# Editing a minibinder against 4-carboxymuconolactone decarboxylase

The starting design was an 81-residue helical minibinder that lay with its first helix against 4-carboxymuconolactone decarboxylase from Rhodobacterales. All structures and binding outcomes here were computed, and none was tested experimentally.

Target sequence: MNSKIKLGMKTRKSVLGKDHLDKVSENITDLDKPFQEFITEYAWGNVWSNPKLSKRERSMLTLVILASQGSYEEFKLHVKACRNTETSPDDMIEAMMHVAIYAGLPKANSAIKLIKEEIKLWN

Starting design: GPYAQLSVTQRALPMVEFEDEVEENLARIATSSSRRERRRARRRAIRAAERLLQVLREDGAPDNDPLVVFARASLAELDRQ

Folding the sequences together gives this model.
């Protein structure tokens, strides 16, 4: 097992949390093993583990991309992750202002509703 | 299913959990004012580092693997205390 996979798993756990990874681990089958290995090594071990950007900055970029694509299930996951990446609700809203301008107001509005729902659970 | 094999992702998870446990207890040793708390944290860190080396050995990790190096360095430091 290469060191980037172990580093990627460590970073993935620190950002998305243990409970999420336990569920991912339990649900892996032969069909998606190559995909899970790929994202663990390259998304997490290479991109997210590179200190050139902070975890906060990477969360904000990720939220902008996901909201702009309408990928709302993955967006909700990354809103949850913001507690772990020191990305505040104010940071999230500032990121959605960019979505509003460059991707569209309806996408930003939908994403903001999801942010509001998640931060209610932060107490 | 019945032919499912553990992926590298599934095998990596316990390694990361033991690594995190070592780091957490090393931090507790460094910051706690309680001698009793530091002794417990030392014992937990040693146990976690030994478990980490065991799972790395079972995976065939080489001696220069960063986690092998980390676990051995941690045990050496803990033994000096």
């Amino acid at each position: 097992m290469n060191s980037k996979i172990k580093l990627g798993m460590k970073t993935r756990k620190s950002v998305l949390g243990k409970d999420h990874l336990d569920k991912v681990s339990e649900n892996i089958t032969d069909l998606d093993k190559p995909f899970q290995e790929f994202i663990t090594e390259y998304a997490w071990g290479n991109v997210w583990s590179n200190p050139k950007l902070s975890k906060r900055e990477r969360s904000m970029l990720t939220l902008v991309i996901l909201a702009s694509q309408g990928s709302y299930e993955e967006f909700k996951l990354h809103v949850k992750a913001c507690r772990n990446t020191e990305t505040s609700p104010d940071d999230m809203i500032e990121a959605m202002m960019h979505v509003a301008i460059y991707a569209g107001l309806p996408k930003a509005n939908s994403a903001i509703k999801l942010i509001k729902e998640e931060i209610k659970l932060w107490n | 299913g019945p032919y499912a094999q553990l992926s590298v992702t599934q095998r990596a998870l316990p390694m990361v959990e033991f690594e995190d446990e070592v780091e957490e207890n090393l931090a507790r040793i460094a910051t706690s004012s309680s001698r009793r708390e530091r002794r417990r944290a030392r014992r937990r860190a040693i146990r976690a580092a030994e478990r980490l080396l065991q799972v790395l050995r079972e995976d065939g990790a080489p001696d220069n693997d960063p986690l092998v190096v980390f676990a051995r360095a941690s045990l050496a430091e803990l033994d000096r205390q």

The binder's Val8, Thr9, Ala12, Leu13, Met15 and Val16 covered a largely nonpolar target surface that included Met1, Ile5, Met9, Leu21 and Ile28. Its Glu17, Glu19, Asp20, Glu23 and Asp65 formed salt bridges with target lysines. Each variant was compared with the baseline, the best design up to that point. Edits always refer to binder residues.

## Leu6→Val + Asp59→Asn

Upon Leu6→Val + Asp59→Asn, the complex was predicted to form far less readily. Loop residue Leu6 had made no lasting contact, while Asp59, in the second helix, had rested against target Met1. The variant could not be placed reliably, and neither edit could be blamed individually.

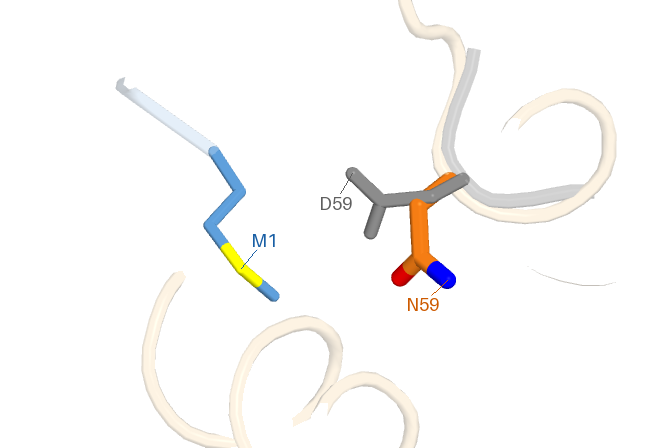
Asp59→Asn near target Met1, overlaid on the baseline pose, with the old side chain gray, the new one orange and target residues blue. Only one of the repeated predictions is pictured each time, with dashes for its possible hydrogen bonds; the text follows the consensus of the predictions, so the two can differ.

## Leu6→Gln

With Leu6→Gln, predicted binding stayed about the same. Glutamine only grazed target Lys33, suggesting a peripheral position that could accept a polar side chain. Leucine was retained.

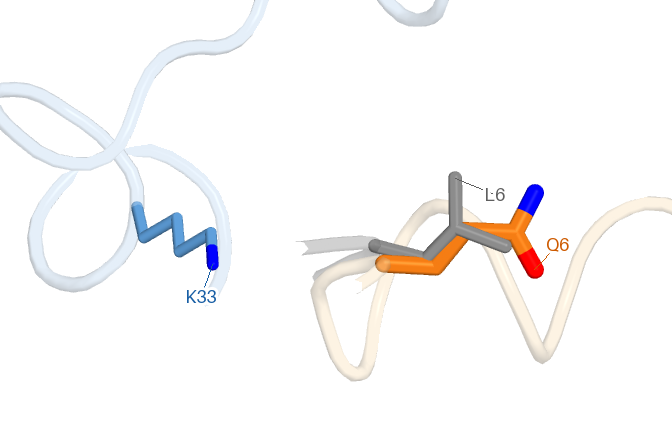
Leu6→Gln beside target Lys33.

## Glu17→Lys + Leu56→Gly

The computed consequence of Glu17→Lys + Leu56→Gly was greatly weakened binding, with no dependable pose. Glu17 had paired with target Lys18, which a lysine could repel. Leu56 had only brushed target Lys6, but glycine could destabilize the second helix. Either might have been responsible.

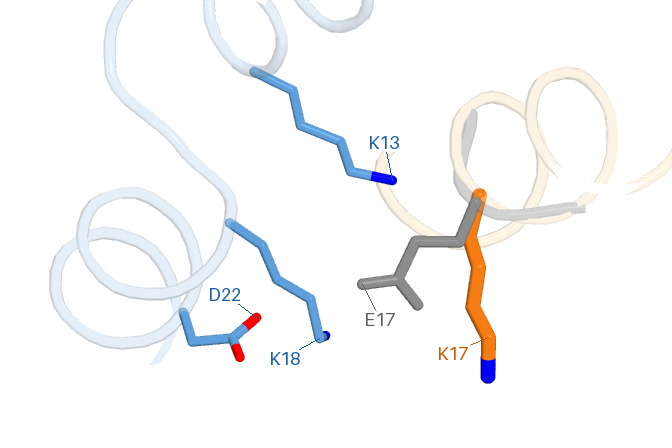
Glu17→Lys overlaid on the baseline pose, with target Lys13, Lys18 and Asp22.

## Glu17→Asp + Glu23→Val

When the binder was modified by Glu17→Asp + Glu23→Val, its predicted affinity fell steeply. The first edit shortened the acid facing target Lys18, and the second removed the acid paired with target Lys10. No convincing complex emerged, and this variant alone could not separate their effects.

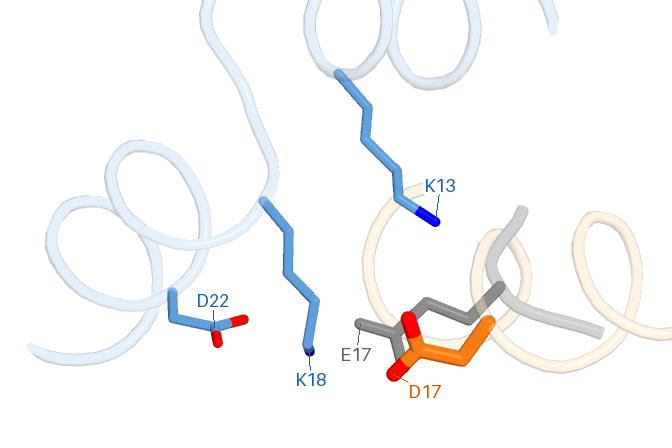
Glu17→Asp overlaid on the baseline pose, with target Lys13, Lys18 and Asp22.

## Ser7→Trp

Modelled binding with Ser7→Trp worsened sharply. Ser7 had sat against target Lys33 in the loop preceding the first helix. The variant found no reliable placement, possibly because the bulky indole did not fit there.

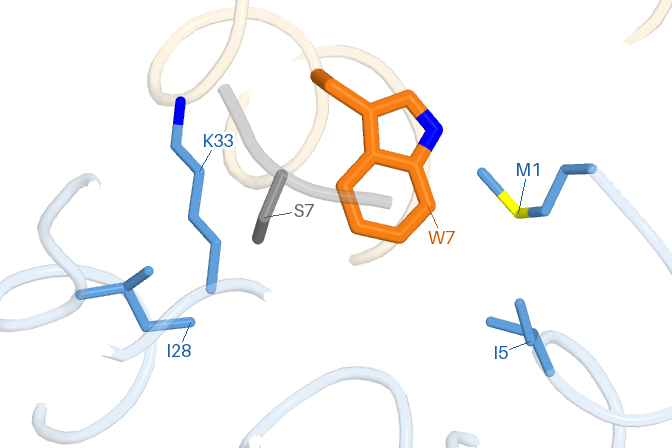
Ser7→Trp overlaid on the baseline pose, with target Met1, Ile5, Ile28 and Lys33.

## Val16→Tyr + Leu67→Asp

Upon Val16→Tyr + Leu67→Asp, the complex was expected to form much less readily, and its geometry became uncertain. Val16 had nestled against target Met9 and Lys10, where tyrosine might have been too large. Leu67, in the third helix, had touched target Lys6, and a charge there might have disrupted nonpolar packing.

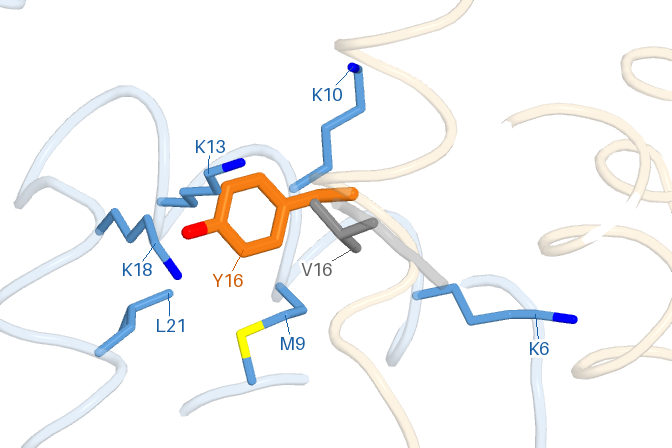
Val16→Tyr overlaid on the baseline pose, with target Lys6, Met9, Lys10, Lys13, Lys18 and Leu21.

## Asp20→Leu + Asp59→Asn

With Asp20→Leu + Asp59→Asn, predicted binding went far down, leaving no trustworthy pose. Leucine could not replace Asp20's salt bridges to target Lys10 and Lys13. However, the acid beside target Met1 was neutralized too, so the cause remained ambiguous.

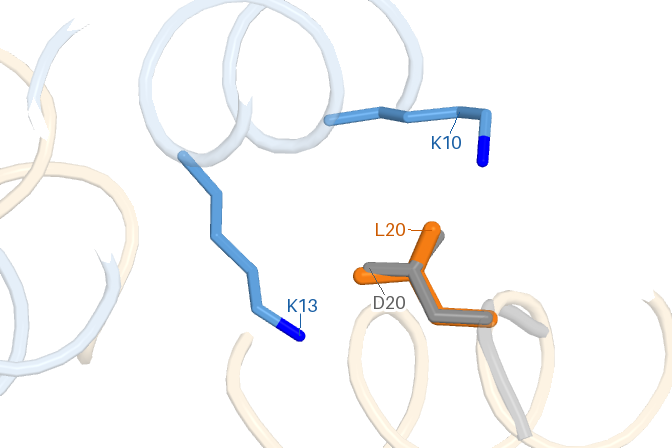
Asp20→Leu overlaid on the baseline pose, with target Lys10 and Lys13.

## Gln10→Thr

The consequence of Gln10→Thr was much weaker predicted binding. Gln10, in the first helix, had hydrogen-bonded to the backbone of target Ser25 and lain against Ser25 and Ile28. Threonine was probably too short to do the same, and the variant had no well-defined binding mode.

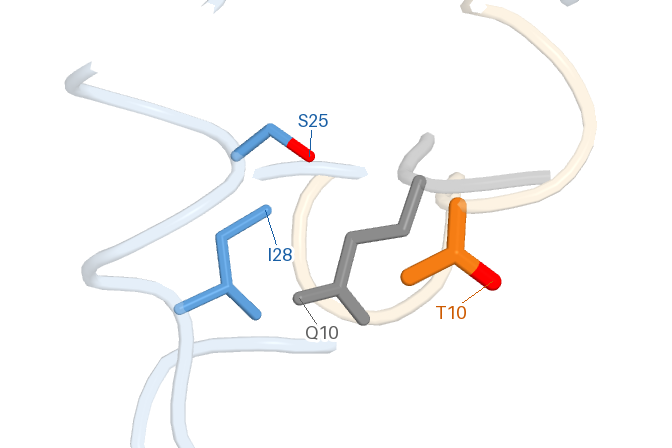
Gln10→Thr overlaid on the baseline pose, with target Ser25 and Ile28.

## Glu17→Asp

Through Glu17→Asp alone, the binder's predicted affinity rose greatly. Glutamate had formed a salt bridge with target Lys18, whereas aspartate engaged both Lys13 and Lys18. The shorter side chain apparently positioned its charge better, although it remained near the like-charged target Asp22. Thr9 lost contact with target Met9, and Glu19 lost its packing against target Lys10.

This variant became the baseline. It also implicated Glu23→Val in the earlier paired loss, at least in combination with Asp17.

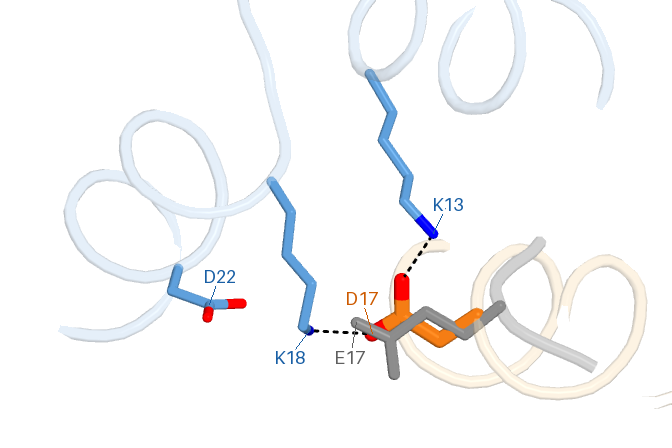
Glu17→Asp with target Lys13, Lys18 and Asp22.

## Thr9→Val

Predicted binding with Thr9→Val worsened. Threonine had touched target Ile28, and the similarly shaped but nonpolar valine also reached target Met9, Gln36 and Glu37. Gln5 regained a backbone hydrogen bond to target Lys33, and Glu19 again leaned on target Lys10. These added contacts did not explain the decline, and the edit was set aside.

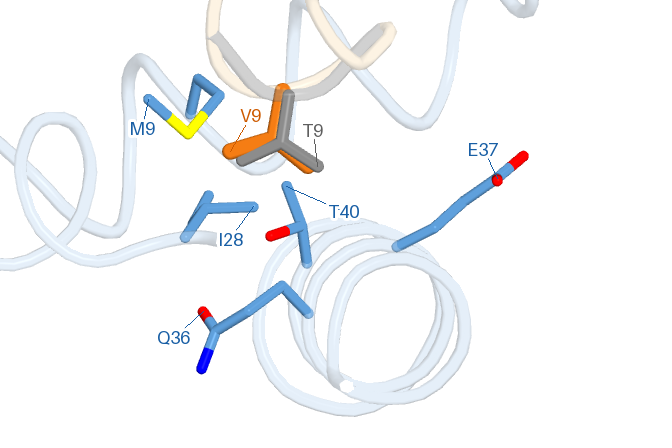
Thr9→Val with target Met9, Ile28, Gln36, Glu37 and Thr40.

## Thr9→Val + Pro14→Ala

Upon Thr9→Val + Pro14→Ala, the complex was predicted to form more readily. Val9 extended threonine's contact with target Ile28 to Gln36 and Glu37, while Glu23 lost its salt bridge to target Lys10. Neither proline nor alanine at position 14 engaged the target consistently.

Since valine alone had been unfavorable, Pro14→Ala made the difference in this setting, perhaps by letting the first helix adopt a more regular shape. Both edits entered the baseline.

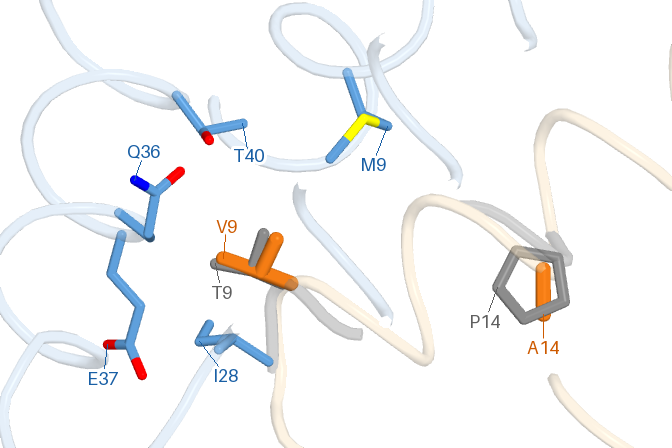
Thr9→Val + Pro14→Ala, with target Met9, Ile28, Gln36, Glu37 and Thr40.

## Ala61→Asp

With Ala61→Asp, modelled binding went up. Alanine, in the loop after the second helix, had made no persistent contact. Aspartate formed a salt bridge with target Lys6 and a hydrogen bond to the backbone of target Met1, plausibly anchoring this loop. The edit was carried forward.

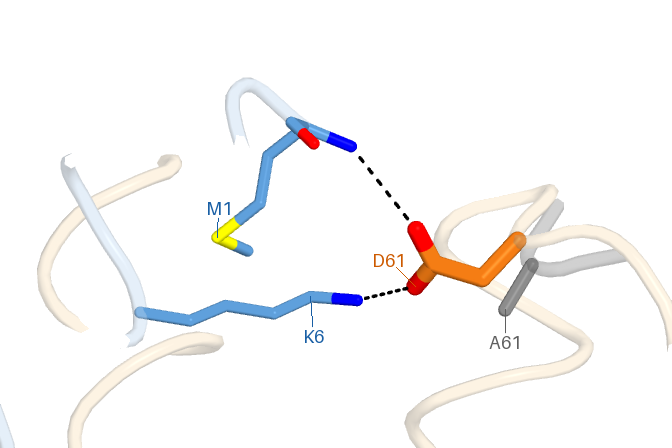
Ala61→Asp with target Met1 and Lys6.

## Glu19→Gln

The computed consequence of Glu19→Gln was essentially preserved binding. A salt bridge to target Lys10 gave way to simple packing against it. The charge seemed dispensable, perhaps because Asp20 also paired with that lysine. The baseline kept glutamate.

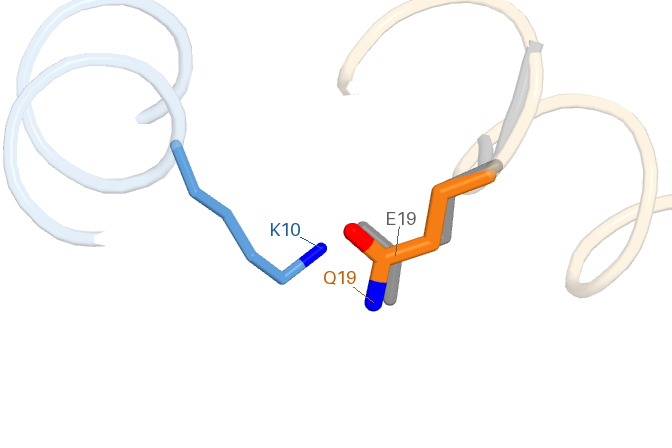
Glu19→Gln beside target Lys10.

## Asp20→Thr

When the binder was modified by Asp20→Thr, its predicted affinity fell. Aspartate had bridged target Lys10 and Lys13, but neutral threonine merely skimmed Lys13. This single edit suggested that charge mattered more here than at position 19, and aspartate stayed.

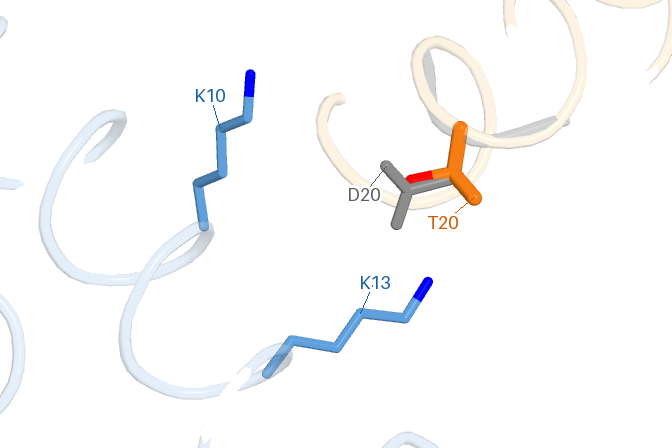
Asp20→Thr with target Lys10 and Lys13.

## Leu13→Val + Asp20→His

Modelled binding with Leu13→Val + Asp20→His worsened. Valine, in the first helix, kept leucine's contacts with target Met9 and Leu21 and added Ser25. Histidine lost the salt bridges to target Lys10 and Lys13, retaining only a faint touch on the latter. That echoed the threonine variant, although valine's share was unknown. Neither edit was kept.

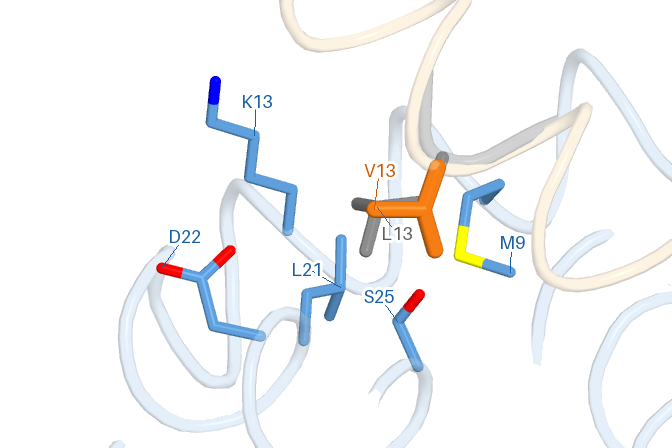
Leu13→Val with target Met9, Lys13, Leu21, Asp22 and Ser25.

## Leu56→Val

Upon Leu56→Val, the complex was predicted to form about as readily. Leucine's marginal contact with target Lys6 disappeared, as did Asp20's salt bridge to target Lys10. Position 56 appeared to contribute little directly, and the baseline was unchanged.

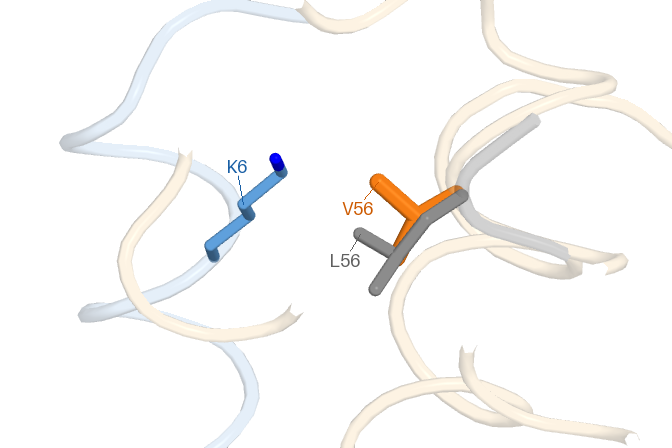
Leu56→Val near target Lys6.

## Val9→Thr + Asp61→Ser

With Val9→Thr + Asp61→Ser, predicted binding went down. Threonine still touched target Ile28 and Gln36 but lost Glu37. Serine hydrogen-bonded to target Lys6, giving up aspartate's salt bridge and its bond to the target Met1 backbone. Either change could have contributed, and neither was adopted.

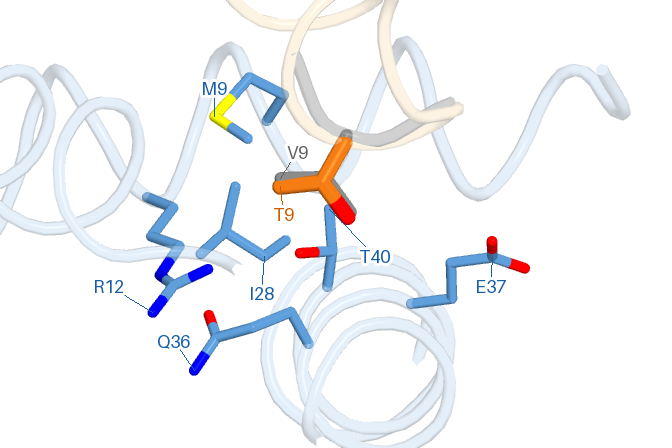
Val9→Thr with target Met9, Arg12, Ile28, Gln36, Glu37 and Thr40.

## The resulting design

The best design carried Thr9→Val + Pro14→Ala + Glu17→Asp + Ala61→Asp. Its interface was modelled with confidence, and it was predicted to bind far better than the starting design.

Final sequence: GPYAQLSVVQRALAMVDFEDEVEENLARIATSSSRRERRRARRRAIRAAERLLQVLREDGDPDNDPLVVFARASLAELDRQ

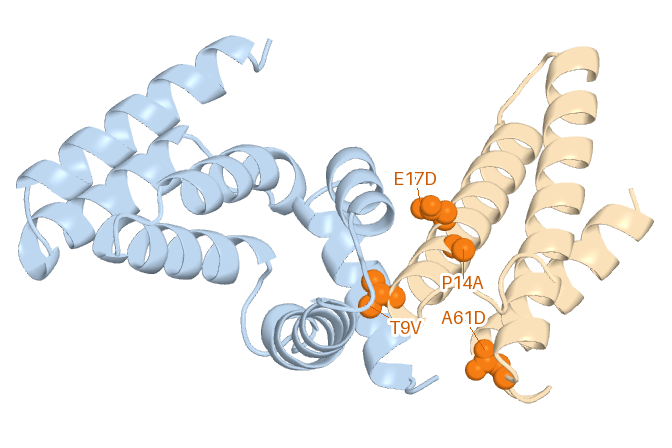
The final complex, with the target pale blue, the binder pale orange and side chains that differ from the start as orange spheres.

## What this target wants from a binder

The predictions favored a helix with a nonpolar face and well-placed acids alongside. Binder Val8, Ala12, Leu13, Met15 and Val16 covered the patch around target Met1 and Met9, while Gln10 supplied a long polar side chain that reached the target Ser25 backbone. Valine at position 9 was favored together with helix-friendly alanine at 14, but not with proline there.

Among the acids, the predictions favored aspartate at 17 for target Lys13 and Lys18, at 20 for target Lys10 and Lys13, and at 61 for target Lys6 and the Met1 backbone. Positions 6, 19 and 56 tolerated glutamine, glutamine and valine, respectively.

The changes to avoid, on these predictions, were great bulk at 7, shortening Gln10 and removing the charge at 20. Tyrosine at 16, lysine at 17, valine at 23, glycine at 56, asparagine at 59 and aspartate at 67 also warranted caution, although each appeared only alongside another edit.